Binder variants against the BRCT domain of Saccharomyces cerevisiae DNA ligase 4

Target sequence: PISNIFAGLLFYVLSDYVTEDTGIRITRAELEKTIVEHGGKLIYNVILKRHSIGDVRLISCKTTTECKALIDRGYDILHPNWVLDCIAYKRLILIEPNYC

Starting minibinder sequence: SKMSDKELVGAYRLTPTGPSKKQLKRLIKIVKREAKSIKKKLDYYSKRRSSEKNENKYYKTKQKYRLFKRRLKDTKKQL

The two are predicted to dock like this:
């Protein structure tokens, strides 16, 4: 474990890849590995109702049909850059509108 | 000296102890203005959802509005 920045948070990664600001592509698997290395936990299915909304982070770089349904249910969909920025600043940062 | 709106949002984002009372009052003003602007966009796109492009903008705007309202509520609570 590299850090515990994401301790107590549950992540559902919805997109297959993301492009970093540098243009480098990160796969879902690489992002998930990074999340776990920094203390986060992964959820892979739609058992979101079993968890508090405040404990869950939904990650996608695309506005898919699944994302729209989740937004209608009250969830926020965050761009993967939020995860990367938290790591760069070594703490949980506020979810700014630019991450949605 | 007076911070720009961008600098103030950044300070709120990065400050480990949270913003000062003066910064909170200014943040509330900024967030109220942003929320009103986003609400107008949300109302516009809520009626124009037939294209995929506009529907995507509707959902992105809906999320942003929800965020601004939550942040306004949380910021007022700190004051």
């Amino acid at each position: 474990p590299i850090s515990n920045i994401f301790a107590g948070l549950l992540f559902y990664v919805l997109s297959d890849y993301v492009t970093e600001d540098t243009g480098i592509r990160i796969t879902r698997a690489e992002l998930e590995k990074t999340i776990v290395e920094h203390g986060g936990k992964l959820i892979y299915n739609v058992i979101l109702k079993r968890h508090s909304i405040g404990d869950v982070r939904l990650i996608s770089c695309k506005t898919t049909t699944e994302c729209k349904a989740l937004i209608d249910r009250g969830y926020d969909i965050l761009h993967p850059n939020w995860v990367l920025d938290c790591i760069a600043y070594k703490r949980l940062i506020l979810i700014e509108p630019n991450y949605c | 000296s007076k911070m720009s709106d961008k600098e103030l949002v950044g300070a709120y984002r990065l400050t480990p102890t949270g913003p000062s009372k003066k910064q909170l009052k200014r943040l509330i003003k900024i967030v109220k203005r942003e929320a009103k602007s986003i609400k107008k966009k949300l109302d516009y796109y809520s009626k124009r959802r037939s294209s995929e492009k506009n529907e995507n903008k509707y959902y992105k705007t809906k999320q942003k509005y929800r965020l601004f309202k939550r942040r306004l509520k949380d910021t007022k609570k700190q004051l």

All structures and binding outcomes described here are computational predictions, and none comes from an assay.

1. L67V is predicted to be neutral, so the starting sequence remains the working design. In binder helix 3, L67 rests against target I95 and C100. The shorter valine keeps I95 and trades C100 for E96 and P97, while binder R71 loses its salt bridge to target E96 and binder R13 moves against that glutamate. The gains and losses appear to cancel.

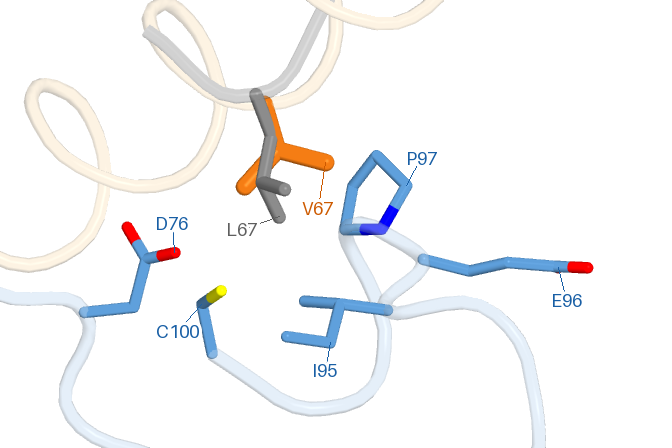
L67V beside target D76, I95, E96, P97 and C100, with the old side chain in gray, the new one in orange and target residues in blue. Only one of the repeated predictions is pictured each time, with dashes for its possible hydrogen bonds; the discussion ignores those that don't recur across predictions.

2. K60T leaves predicted binding about the same and is not kept. This helix 3 lysine only grazes target T63 and C100, and threonine does likewise. With neither side chain making a firm interaction, there seems to be little to gain or lose in the swap.

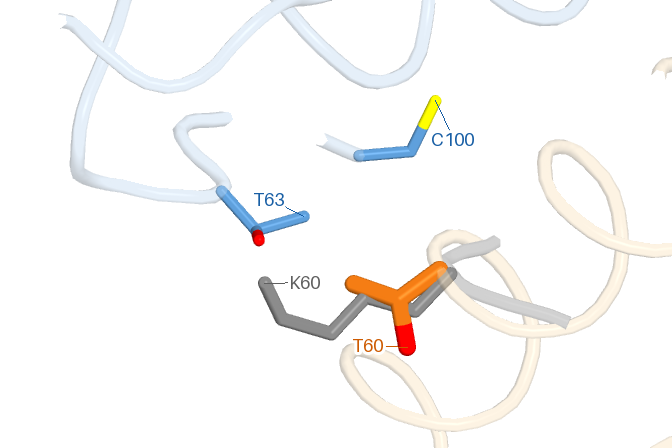
K60T with target T63 and C100.

3. L14I performs on a par with the working design in silico and is set aside. In binder helix 1, L14 has only a glancing contact with target R91, whereas isoleucine leans on target Y89. That is a reasonable hydrophobic pairing, but the salt bridge from binder R71 to target E96 disappears, which may offset it.

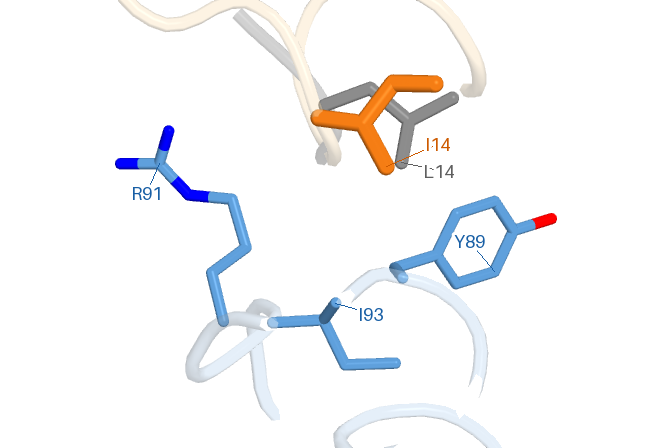
L14I near target Y89, R91 and I93.

4. V31Y is predicted to strengthen binding and enters the working design. Neither valine nor tyrosine at this helix 2 position touches the target consistently, so direct contacts do not explain the result. Elsewhere, binder L67 shifts from target C100 to E96 and P97. The larger ring might alter how the binder's helices sit together, but that is only an inference.

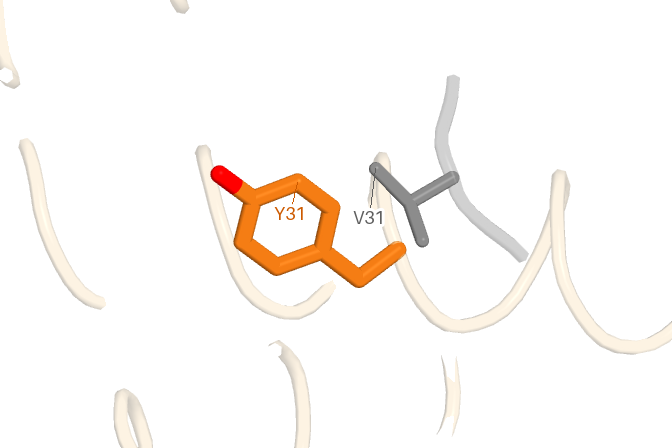
V31Y, with no target residue near enough to be drawn.

5. L67V, now alongside Y31, is again computed to be neutral, and leucine stays. Both side chains touch target I95, E96 and P97. Binder Y12 and the R13 backbone engage target L94, and R13 gains a salt bridge to target D85. Against that, R13 loses its packing with L94, binder N56 leaves target T63, and binder R71 loses a hydrogen bond to the target I95 backbone.

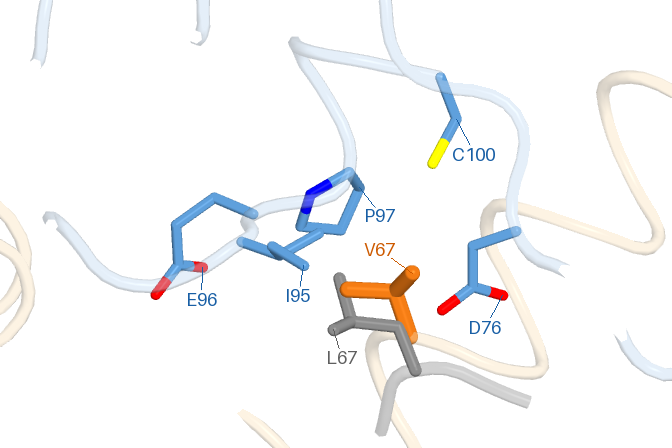
L67V among target D76, I95, E96, P97 and C100.

6. K60H is predicted to be slightly beneficial and is carried forward. Where lysine merely brushes target T63 and C100, histidine forms hydrogen bonds to T63 and to the C100 backbone. Its compact ring can both donate and accept hydrogen bonds, which plausibly suits these polar groups better than a long, flexible lysine does.

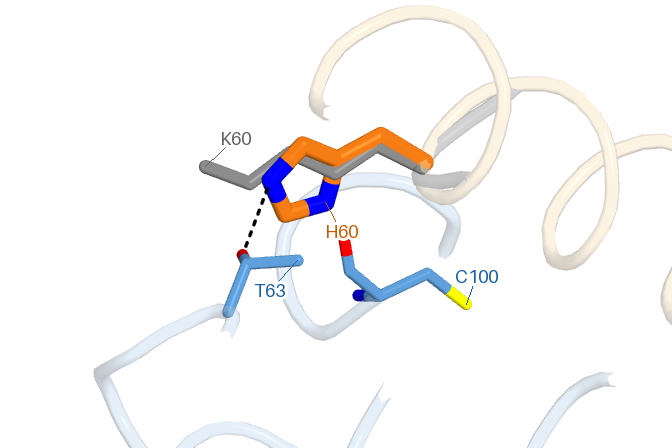
K60H next to target T63 and C100.

7. L14D makes no appreciable difference to predicted binding and is not adopted. In this working design, binder L14 has no stable target contact. Aspartate forms a salt bridge with target R91, and neighboring binder R13 forms one with target E96. The charges are complementary, but the cost of stripping water from them may cancel the benefit.

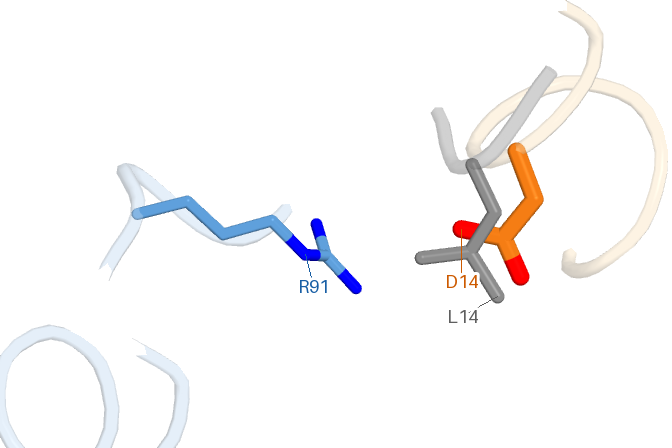
L14D with target R91.

8. H60K+L67V+F68A outperforms the working design in silico and replaces it. Restoring binder K60 gives up the histidine's hydrogen bonds. V67 touches target C100 as well as I95, E96 and P97, while its helix 3 neighbor A68 retains little of the phenylalanine's contact with P97. In helix 1, Y12 settles against target L94, and R13 makes a backbone-to-backbone hydrogen bond with it. This sequence differs from the neutral variant of step 5 only by F68A, which points to that change as the useful one when V67 is present. Removing the bulky ring may let the binder seat better around target P97.

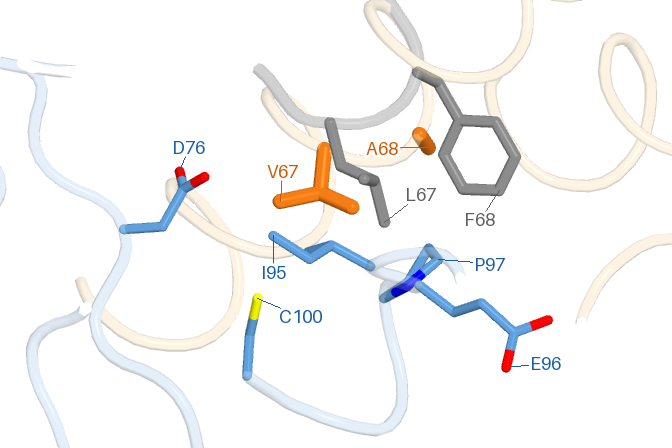
L67V+F68A facing target D76, I95, E96, P97 and C100.

9. N56L comes out neutral in the predictions, and the working design keeps asparagine. From helix 3, N56 lies against target T63 and hydrogen bonds to target K68. Leucine preserves the T63 contact but has no polar group to offer the lysine. That hydrogen bond therefore looks dispensable, at least with a similarly sized side chain in place.

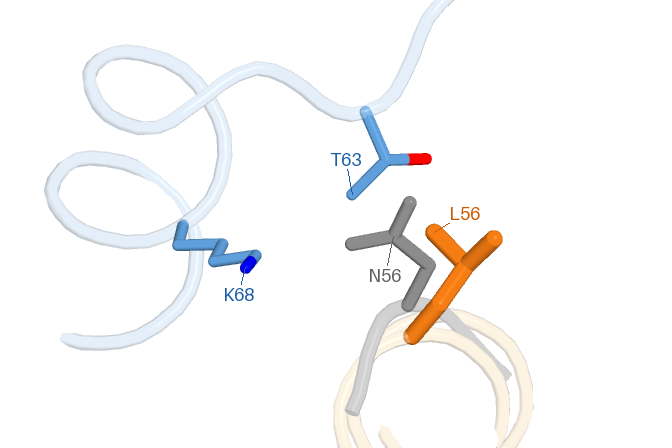
N56L beside target T63 and K68.

10. R49G+Y59W+V67I is predicted to be deleterious and is dropped. Binder position 49 lies in a loop and has no lasting target contact with either residue. In helix 3, W59 still covers target K68, I71 and D72 but lacks the tyrosine's hydrogen bond to D72, while I67 adds a contact with target D76. Binder N56 also loses its hold on target T63 and K68. The missing hydrogen bonds or a looser glycine loop could be responsible, but the three changes cannot be separated.

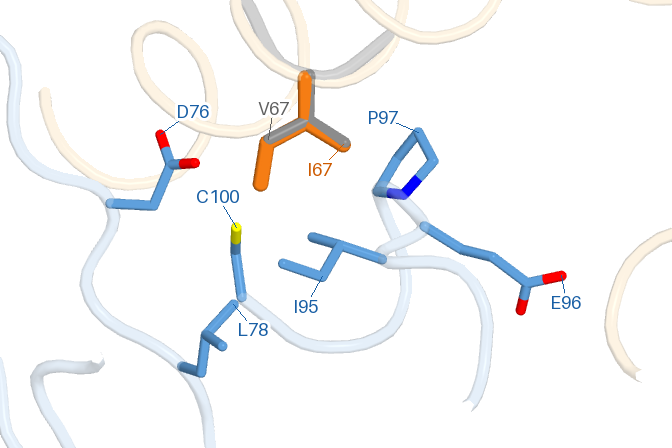
V67I with target D76, L78, I95, E96, P97 and C100.

11. T15D is computed to be neither favorable nor unfavorable, so threonine stays. This binder loop residue only skims target R91, and aspartate makes no persistent target contact at all. Placing an acid near an arginine does not ensure a salt bridge.

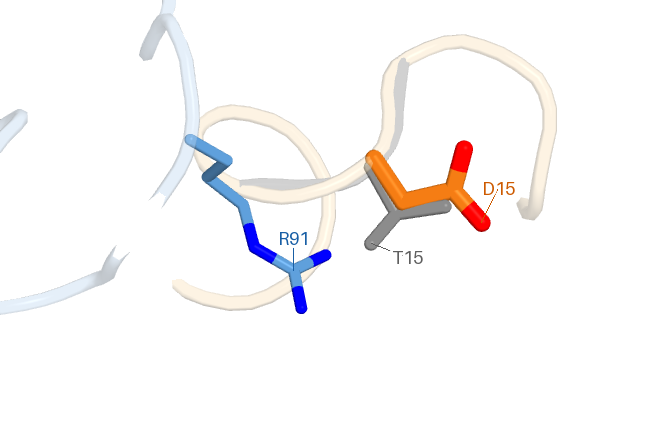
T15D near target R91.

12. L14D, applied to the working design from step 8, is predicted to weaken binding and is rejected. Binder L14 now nestles against target Y89 and R91, and aspartate replaces that packing with a salt bridge to R91. Binder Y12 loses its contact with target L94, and binder R13 loses its backbone hydrogen bond to the same residue. The contrast with step 7 suggests that replacing leucine becomes costly once it is engaged with the target.

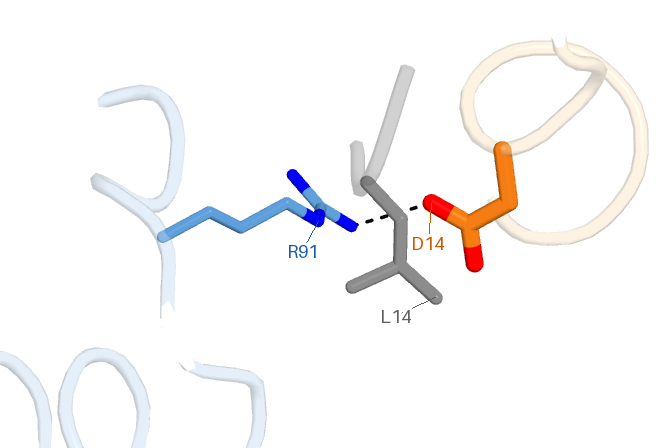
L14D and target R91, with the old binder superimposed on the new pose.

13. E55S+K64A+A68V roughly matches the working design in silico and is not retained. All three changes are in helix 3. S55 substitutes a hydrogen bond for the salt bridge to target K68. A64 loses the lysine's hydrogen bond to the target P97 backbone and most of its packing there, while V68 makes fuller contact with that proline. Binder Y31 reaches target E96 as binder R13 and R71 lose their salt bridges to it. The even result may conceal opposing effects.

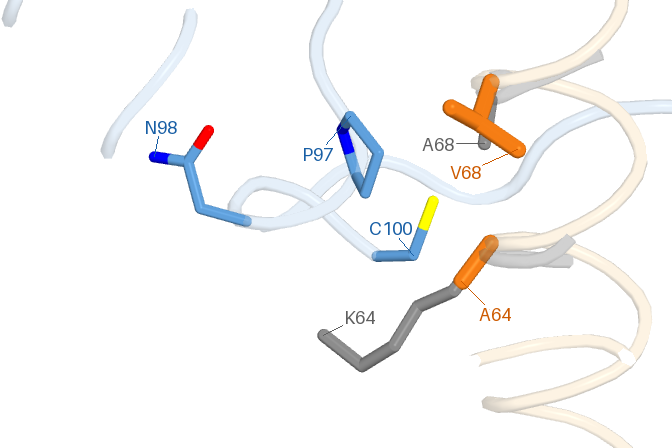
K64A+A68V beside target P97, N98 and C100.

14. I38W+N56W+K64V is computed to be unfavorable, leaving the working design unchanged. In helix 2, I38 touches target P97, whereas tryptophan has no regular target contact. W56 lies against target T63 and hydrogen bonds to it, but the bond to target K68 goes, as does the salt bridge from binder E55 to that lysine. V64 contacts target P97 and C100 without the hydrogen bond to the P97 backbone. The tryptophans may be too bulky, although no single change can be assigned the blame.

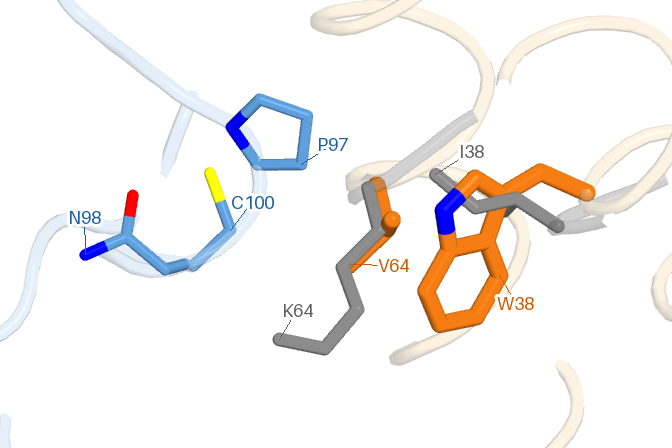
I38W+K64V with target P97, N98 and C100.

15. R70K is predicted to be neutral, and arginine is kept. From helix 3, R70 forms a salt bridge with target D76, which lysine does not maintain despite carrying the same charge. Binder R66 moves against D76 and binder K64 gains a hydrogen bond to the target C100 backbone, perhaps compensating.

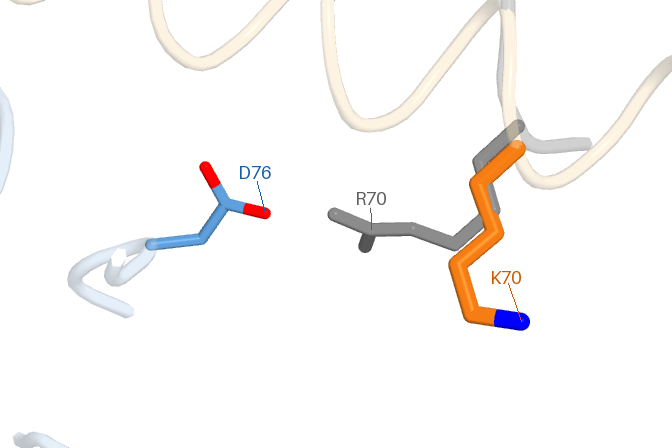
R70K near target D76.

The best design overall is the one from step 8, which carries V31Y+L67V+F68A relative to the start. It outperforms the starting design by a large margin in silico, and its interface is predicted with confidence.

Final sequence: SKMSDKELVGAYRLTPTGPSKKQLKRLIKIYKREAKSIKKKLDYYSKRRSSEKNENKYYKTKQKYRVAKRRLKDTKKQL

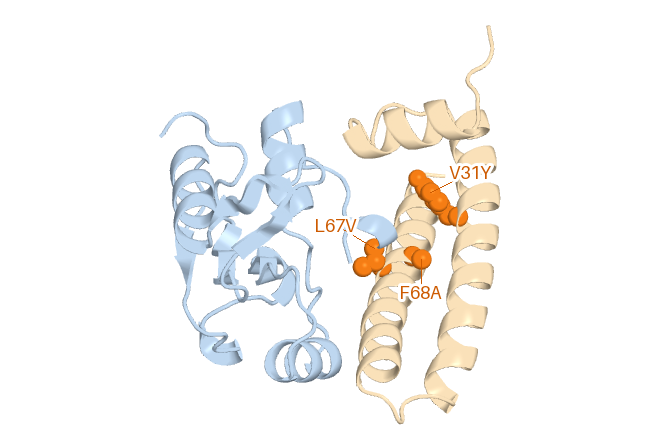
The whole final complex, with the target in pale blue, the binder in pale orange and the side chains that differ from the start as orange spheres.

The predictions favor a binder whose helix 3 carries most of the interface. Binder Y59 lays an aromatic ring across target K68, I71 and D72 and hydrogen bonds to D72. Binder Q63, K64 and R66 supply long polar side chains and bond to the target backbone. Complementary charges surround them, with binder E55 facing target K68 and binder K62, R70 and R71 facing target D72, D76 and E96, respectively. Some of these salt bridges can be traded away without a predicted penalty.

Around target I95 to C100, modestly sized nonpolar side chains are favored: valine or leucine at binder position 67, alanine in preference to phenylalanine at 68, and the retained isoleucine at 38. Helix 1 adds a further patch, with binder Y12 and the R13 backbone on target L94 and a hydrophobic residue at 14 against target Y89 and R91. Tyrosine is favored at binder position 31, apparently indirectly. Histidine at 60 offers a slight predicted gain but is untested alongside A68.

The predictions argue against replacing a well-packed binder L14 with aspartate for the sake of a salt bridge. They also disfavor both combinations that bring tryptophan to interface positions, each of which erodes contacts with target K68, though the tryptophans are never tested alone.